# Fitting a two-helix minibinder to TonB

The surface this binder covers on the Brevibacterium energy transducer TonB has two parts: a sheet of strands, where small side chains lie between arginines, and a helix bearing both leucines and charged residues.

The TonB sequence: MTAPLVLSRPRAASPARPLSRRTAQGPRPPGPEDDARIAATARSLAVACLEIFAGLRRSESIARWVDRDLLERIDRRAQLRAELSPPRPPADPDPRRRVRAGTARVCRIDDGIAEVTVVVHTPQRSRAVAIRLELITTRWTMTALQTM

The starting 79-residue binder: HKKKKKKKRKEIKKELKELLFRLQEKGEDAQRKLAQAFLSSSDDPEENRIFHKKLWKFAKKFDEIFEDLKELVVKIIKE

In silico complex, binder last:
């Protein structure tokens, strides 16, 4: 059973005080202060992608945050790994078996493009994941993934 | 004769899959070490931008090569 993907919401700028009752607004494009939210999104997607490749999560679970062509490549990649992997040892219910995101670093290419390097920890080893996020309408969407 | 040839081809396919798995593990470890070096580097924006660019170009090339190799190996195994 796979856990649902949890994504951080973009943080909206707080209005100045006093607060207007009629100033509800939708999210604005992120500025430099939103790097933490970009990193959290990339960390969540990095974990989800490795879970998909391990057969622990379905690729459809991240479809809303992934470019359609990339999602198809992710699904094909998961199929290739499944066809090529040696049999796994019996499952160990130890919580340390979980895929966990570690350190992430955001490199802003411009206001709507971020490239994030994420270290991810698995029971077998730590791995590096490179994720490109592009702001499409109001959602950071993954458009490139490199996991070697 | 047919049994011997078929057994030998099965052994070769198993060895190829094991080799590919080991190569992928080594590549993942190398990329992890490079990413950790990137994450530990100074906060100087210019140095980080240069290192980031090199790291990502390198990672993209490795990812493309290993995916192509996996596809080739799958074709050979299904032969």
């Amino acid at each position: 059973m796979t856990a649902p993907l949890v994504l951080s919401r973009p943080r909206a700028a707080s209005p100045a005080r006093p607060l207007s009752r009629r100033t509800a607004q939708g999210p604005r494009p992120p500025g430099p202060e939103d790097d933490a939210r970009i990193a959290a999104t990339a960390r969540s997607l990095a974990v989800a992608c490795l879970e998909i490749f391990a057969g622990l999560r379905r690729s459809e679970s991240i479809a809303r945050w992934v470019d359609r062509d990339l999602l198809e490549r992710i699904d094909r990649r998961a199929q290739l790994r499944a066809e090529l992997s040696p049999p796994r040892p019996p499952a160990d219910p130890d919580p340390r078996r979980r895929v966990r995101a570690g350190t992430a670093r955001v490199c802003r290419i411009d206001d709507g493009i971020a490239e994030v390097t994420v270290v991810v920890h698995t029971p077998q080893r730590s791995r590096a994941v490179a994720i490109r996020l592009e702001l499409i309408t109001t959602r950071w969407t993954m458009t490139a993934l490199q996991t070697m | 004769h047919k049994k011997k040839k078929k057994k030998k081809r099965k052994e070769i396919k198993k060895e190829l899959k094991e080799l590919l798995f080991r190569l992928q593990e080594k590549g993942e470890d190398a990329q992890r070490k490079l990413a950790q070096a990137f994450l530990s580097s100074s906060d100087d924006p210019e140095e980080n931008r240069i290192f980031h660019k090199k790291l990502w170009k390198f990672a993209k090339k490795f990812d493309e090569i290993f995916e192509d190799l996996k596809e080739l190996v799958v074709k050979i195994i299904k032969e």

All structures and binding changes here are a computer model's predictions, not measurements. Each step alters the best binder so far, called the template. Substitutions always refer to the binder.

## F38T+D43N

The binder's Phe38 rests against TonB's Arg105 and Thr117, and its Asp43 forms a salt bridge with that arginine. What happens with threonine and asparagine instead?

The pair is predicted to diminish binding, so the template stays. Thr38 adds contact with TonB's Val119 but loses a backbone hydrogen bond to Arg105, and Asn43 has no stable partner. A looser hold on the arginine may explain the drop.

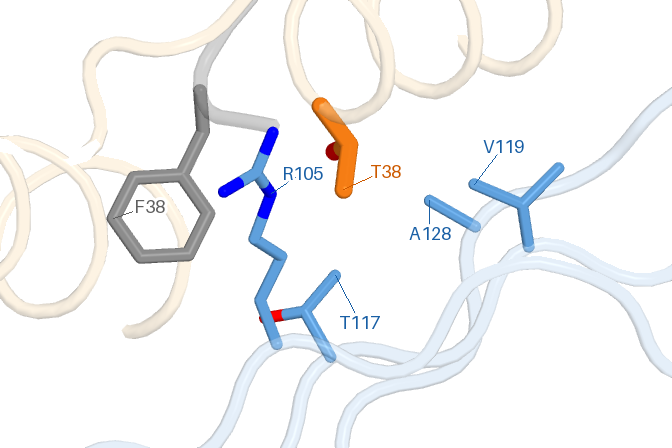
F38T beside TonB's Arg105, Thr117 and Val119, with the old side chain gray, the new one orange and target residues blue. Here and below, any dashes link polar atoms that lie close in one sampled model; some don't hold up in repeat predictions, and the text doesn't count them.

## Q31D+R32A+F38T

Gln31 touches the target's Met148, Arg32 its Ser126 and Arg127, and Phe38 its Arg105 and Thr117. How do three smaller residues fare?

Predicted affinity is lower. Asp31 gains a salt bridge to TonB's Arg127, but Ala32 gives up the old arginine's contacts, and the binder's Glu28 loses its bridge to TonB's Arg125. The losses seem to outweigh the gain.

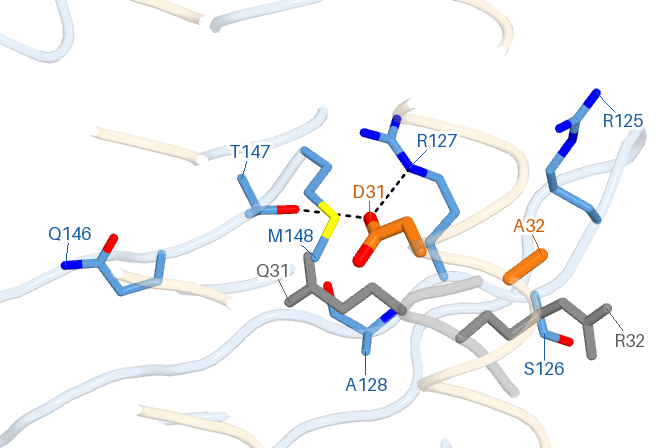
Q31D and R32A near TonB's Arg125, Arg127 and Met148.

## Q31D+A35V+W56A

Gln31 meets TonB's Met148, Ala35 grazes its Thr117 and Ala128, and Trp56 spreads over the sheet around Glu115 and Ala130. What does redistributing this bulk do?

It is predicted to boost binding greatly, and this design becomes the template. The binder shifts: Asp31 pairs with TonB's Arg125, Val35 nestles against Val119 and residues 126 to 128, and Ala56 meets Gln146. The binder's His52 now covers much of the tryptophan's former patch. Removing the large ring may let the helices settle better, though no substitution can be credited alone.

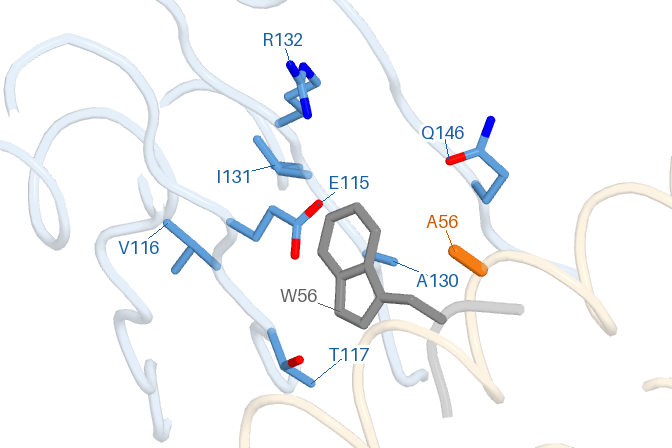
W56A among TonB's Glu115, Thr117, Ala130 and Gln146.

## S42G+F62H+K78R

Ser42 brushes TonB's Arg105, Phe62 leans on its Met148, and Lys78 pairs with its Glu83. What follows from changing all three?

The variant is a far poorer predicted binder. The model cannot place it reliably, so contacts offer no explanation. Glycine might loosen the binder's loop, and histidine might suit the methionine poorly.

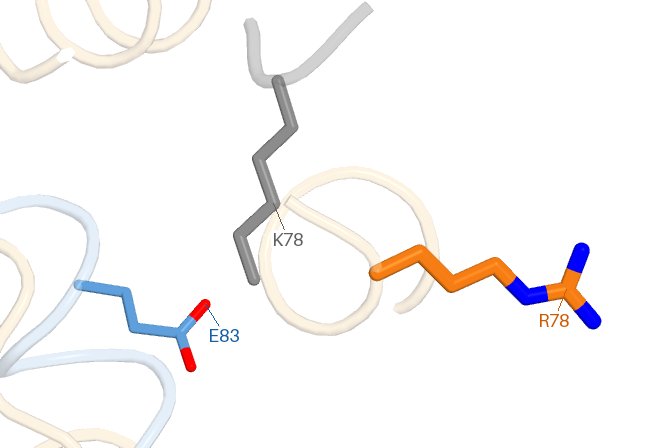
K78R near TonB's Glu83, with the variant laid onto the template's pose.

## E11A+K57A

Neither Glu11 nor Lys57 makes lasting contact with TonB. Do their charges matter?

Predicted affinity is essentially unchanged, and the template stays. The alanines also stay clear of the target, which probably explains the indifference.

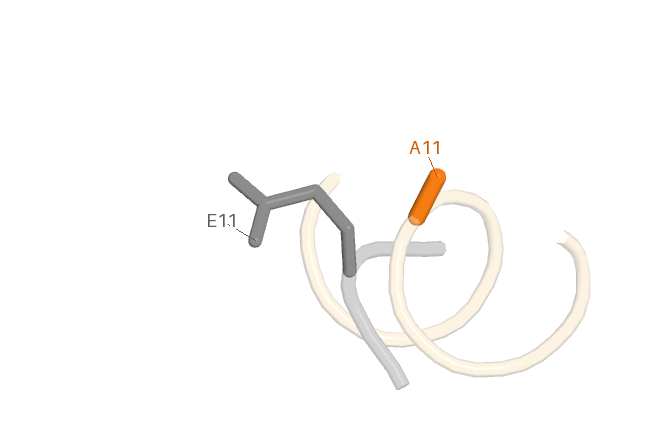
E11A, with no target residue close enough to draw.

## S42N+A59F+K70S

Ser42 skims TonB's Arg105, Ala59 sits against its Gln146 and Thr147, and Lys70 lies over its Leu80 and Leu84, near Arg77. How does this combination compare?

Predicted affinity falls. Phe59 reaches TonB's Met148, but Ser70 hardly covers the leucines, and the binder's Glu28 loses its salt bridge. Removing a positive charge near the target's Arg77 apparently does not compensate.

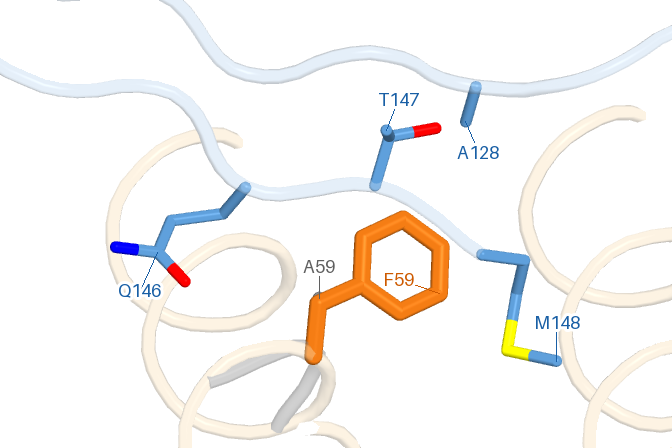
A59F beside TonB's Gln146, Thr147 and Met148.

## F38T+K78R

Phe38 now spans TonB's Thr103, Arg105, Thr117 and Val119, while Lys78 bridges to its Glu83. What do threonine and arginine change?

They are predicted to diminish binding sharply. Arg78 keeps the bridge, but Thr38 no longer packs against the target's Thr103 or Arg105. Lost coverage probably contributes, without fully explaining so large a drop.

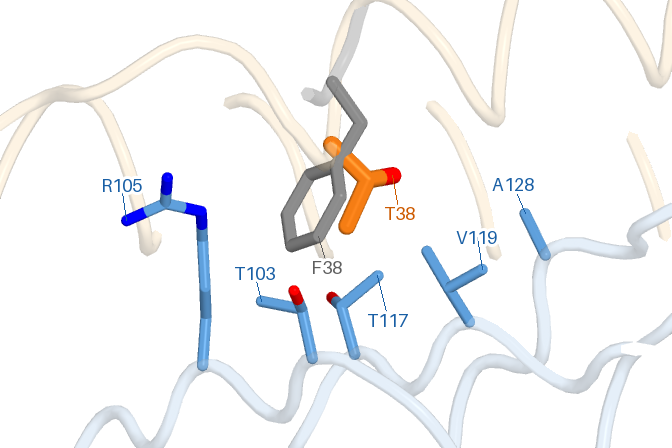
F38T with TonB's Thr103, Arg105, Thr117 and Val119.

## G27E+A59N+D63Y

Gly27 just reaches TonB's Met148, Ala59 contacts its Gln146 and Thr147, and Asp63 pairs with its Arg77. What is the effect of larger side chains?

Predicted affinity is much lower. Glu27 meets the methionine, Asn59 loses Thr147, and Tyr63 lies against the arginine without a salt bridge. Crowding near the end of the target's chain is one possible cause.

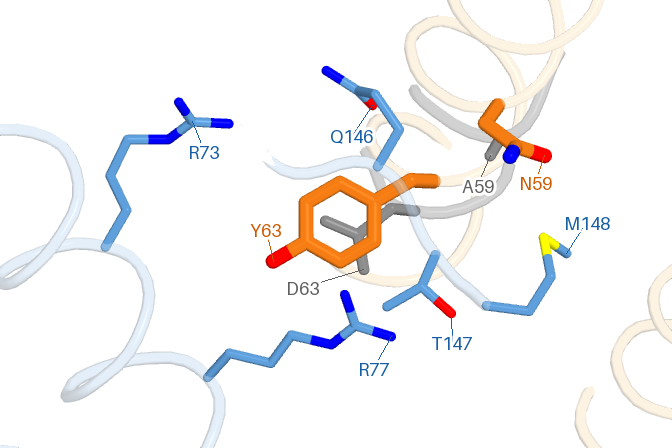
A59N and D63Y near TonB's Arg77, Gln146 and Thr147.

## E28S+D31S+A59M

Glu28 and Asp31 both form salt bridges with TonB's Arg125, and Ala59 faces its Gln146 and Thr147. How do two serines and a methionine perform?

This is a much poorer predicted binder. Met59 reaches widely across the sheet, but both bridges vanish, with Ser28 offering the arginine only a hydrogen bond. Extra packing appears not to replace the charge pairing.

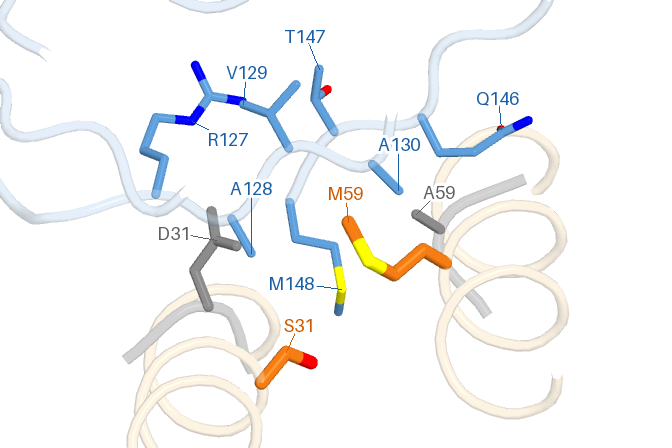
A59M and D31S with TonB's Arg127, Ala130 and Met148.

## P45R+A59L+F62S

Pro45 grazes TonB's Cys107, Ala59 adjoins its Gln146 and Thr147, and Phe62 covers its Met148. Where does this trio lead?

Predicted affinity declines. Leu59 adds the target's Ala128 and Ala130, but Ser62 scarcely reaches the methionine and Arg45 finds no partner. Uncovering the methionine may cost more than leucine supplies.

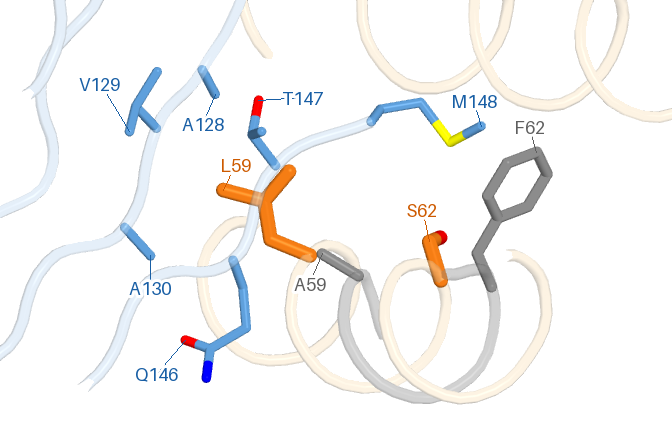
A59L and F62S beside TonB's Ala128, Ala130 and Met148.

## L39E+S41Q+H52N

Leu39 lightly touches the sheet, and Ser41 hydrogen-bonds to TonB's Arg105. His52 packs on the target's residues 115 to 117 and Ala130, bonding to the backbone of Val116 and Ile131. What happens when all three change?

A large loss of binding is predicted. Glu39 makes only glancing contact, Gln41 loses the hydrogen bond, and Asn52 merely bonds to TonB's Thr117. Asparagine seems unable to match the ring's combination of packing and hydrogen bonding.

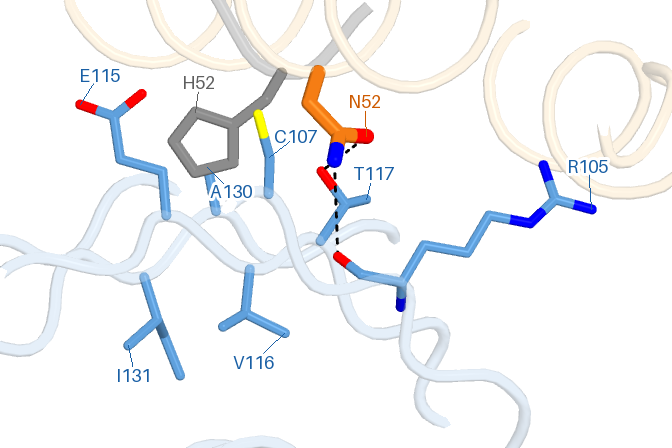
H52N with TonB's Val116, Thr117, Ala130 and Ile131.

## F38T+S42G

Phe38 lies across the sheet, and Ser42 brushes TonB's Arg105. What comes of shrinking both?

Predicted affinity is lower. Gly42 remains peripheral, while Thr38 again sheds packing against the target's Thr103 and Arg105. Every variant with F38T has fallen behind, suggesting the ring matters, although it never changes alone.

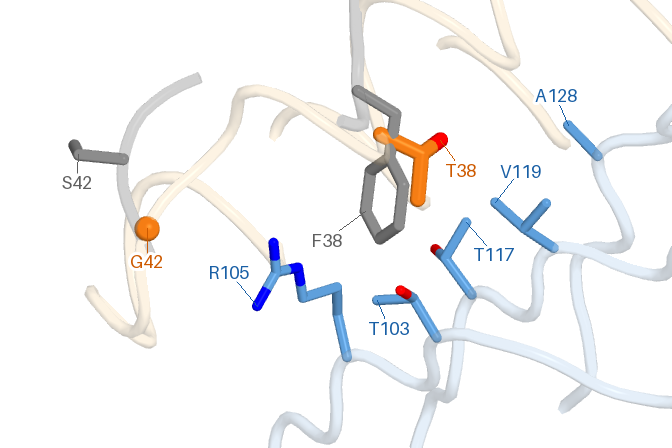
F38T and S42G near TonB's Thr103, Arg105 and Val119.

## F38P+F62H+E67D

Phe38 packs and bonds at TonB's Arg105, Phe62 contacts its Met148, and Glu67 rests on its Arg77. How does the complex respond?

The substitutions are predicted to diminish binding severely, and no trustworthy arrangement emerges. Proline may disrupt the binder's first helix, though F62H also appears in the other variant that could not be placed.

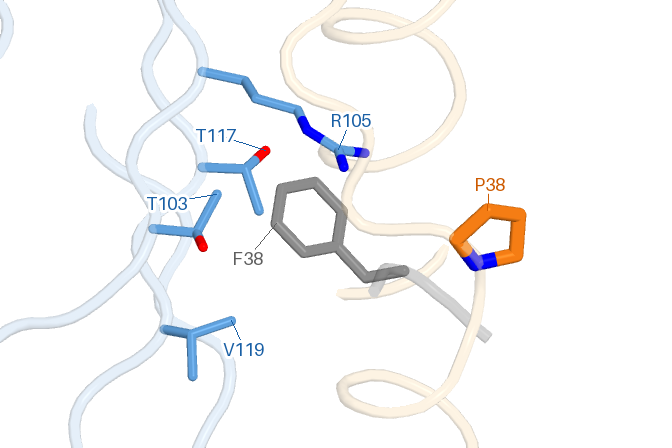
F38P near TonB's Arg105 and Thr117, with the variant superimposed on the template's pose.

## L34A+F51L+L55I

Leu34 skims TonB's Met148, Phe51 touches its Thr117, and Leu55 its Ala128 and Ala130. Are other nonpolar residues equivalent?

The result is a poorer predicted binder. Ala34 makes only faint contact, Leu51 loses the threonine, and Ile55 loses Ala130. Shape probably matters here as well as hydrophobicity.

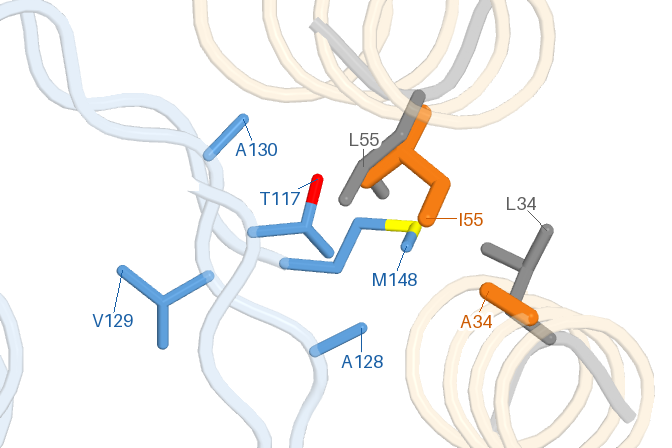
L55I and L34A beside TonB's Ala128, Ala130 and Met148.

## V35Q+D43W

Val35 fits against TonB's Val119 and residues 126 to 128, and Asp43 lies against its Arg105. What do glutamine and tryptophan bring?

Predicted affinity drops steeply. Trp43 still touches the arginine. Gln35 bonds to the backbone of the target's Ser126 but loses Arg127 and Ala128, hinting that this spot prefers a compact nonpolar residue.

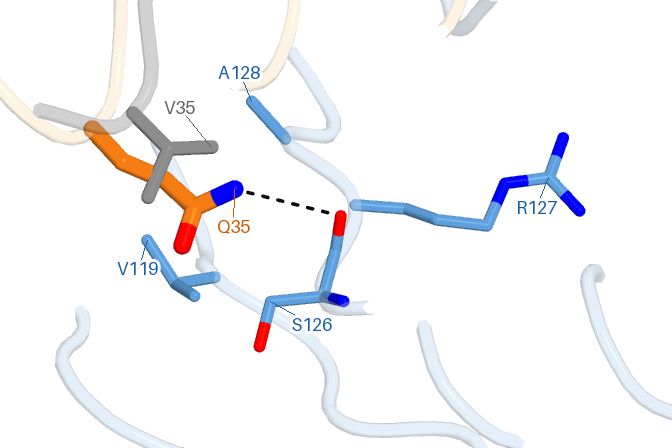
V35Q with TonB's Val119, Ser126, Arg127 and Ala128.

## E28A+L39K+F58H

Glu28 pairs with TonB's Arg125, Leu39 grazes the sheet near its Arg105, and Phe58 touches its Met148. What results from altering charge and polarity here?

The set is predicted to diminish binding. Ala28 cannot form the salt bridge, Lys39 loses contact, and His58 puts a more polar ring against the methionine. Any of these could contribute.

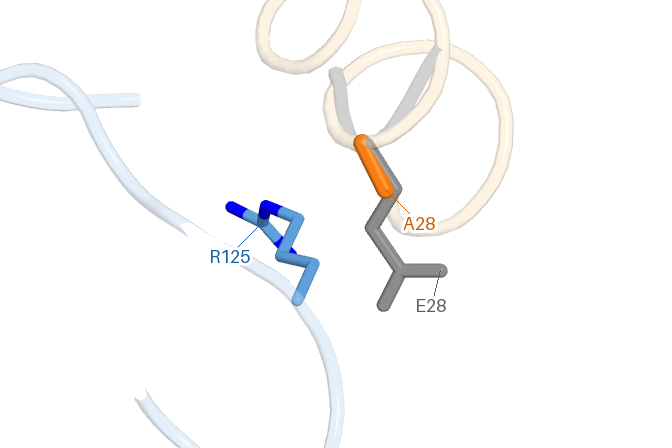
E28A next to TonB's Arg125.

## N48S+H52N

Asn48 rests on TonB's Arg105, and His52 packs and bonds around its Val116 and Ile131. How do smaller polar residues compare?

Predicted affinity is far lower. Ser48 hardly reaches the arginine, and Asn52 again bonds only to the target's Thr117. A second large loss involving H52N strengthens the case for histidine.

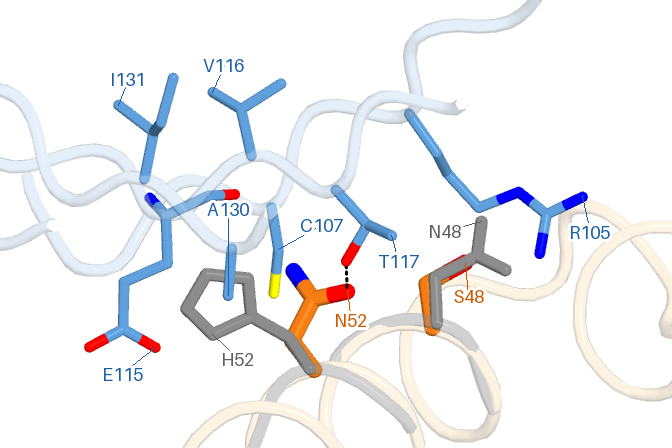
H52N and N48S near TonB's Arg105, Val116, Thr117 and Ile131.

## D63M+E67M

Asp63 forms a salt bridge with TonB's Arg77, and Glu67 lies against the same residue. What if both become methionine?

This is a better predicted binder and becomes the template. Met63 spans the target's Arg77 and Met148, while Met67 covers Arg76, Arg77 and Leu80. Arginine has a hydrocarbon stem, and flexible nonpolar packing along it plausibly outweighs the lost bridge.

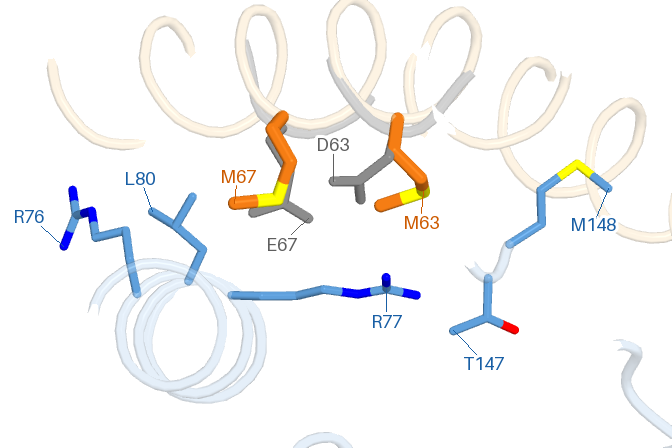
D63M and E67M with TonB's Arg76, Arg77, Leu80 and Met148.

## R22K+K70M+K78R

Arg22 has no regular target contact, Lys70 covers TonB's Leu80 and Leu84, and Lys78 pairs with its Glu83. What difference do these substitutions make?

Predicted affinity holds about level, so the template stays. Lys22 remains unengaged, Met70 covers the same leucines, and Arg78 keeps the bridge. K78R therefore seems unlikely to explain the earlier losses by itself.

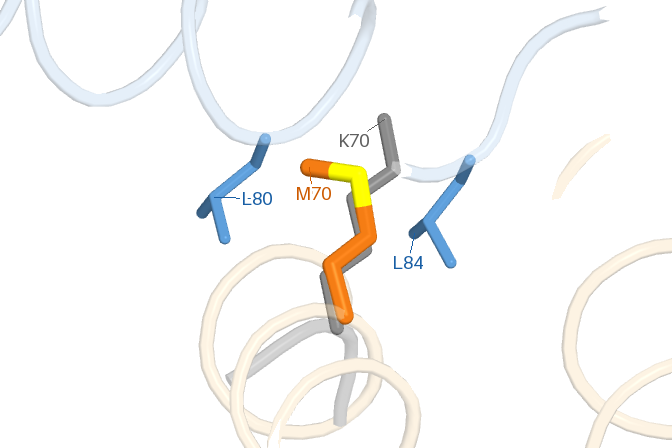
K70M beside TonB's Leu80 and Leu84.

## What TonB wants from a binder

The best design carries Q31D+A35V+W56A+D63M+E67M and is a far better predicted binder than the start, with a confidently modelled interface.

Its sequence: HKKKKKKKRKEIKKELKELLFRLQEKGEDADRKLVQAFLSSSDDPEENRIFHKKLAKFAKKFMEIFMDLKELVVKIIKE

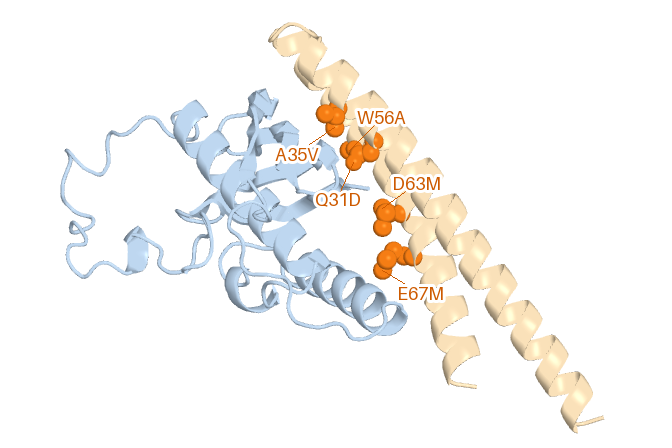
The final complex, with TonB pale blue, the binder pale orange and side chains that differ from the start as orange spheres.

Because substitutions come in groups, preferences at single positions are inferences. On the sheet, the predictions favor acids at binder positions 28 and 31 facing TonB's Arg125, a compact valine at 35, and phenylalanine at 38 beside the target's Arg105. They favor histidine at 52 for packing and backbone hydrogen bonds, supported by the binder's Phe51 and Leu55, with small residues at 56 and 59.

Around TonB's Met148 and helix, they favor nonpolar cover: phenylalanines at 58 and 62, methionines at 63 and 67, and a long side chain at 70. The binder's Glu71 and Lys78 add salt bridges to the target's Arg76 and Glu83.

The predictions argue against removing the acids at 28 and 31, shrinking the rings at 38 and 52, making 35 or 62 polar, or enlarging 59. Touching more of TonB does not by itself raise predicted affinity.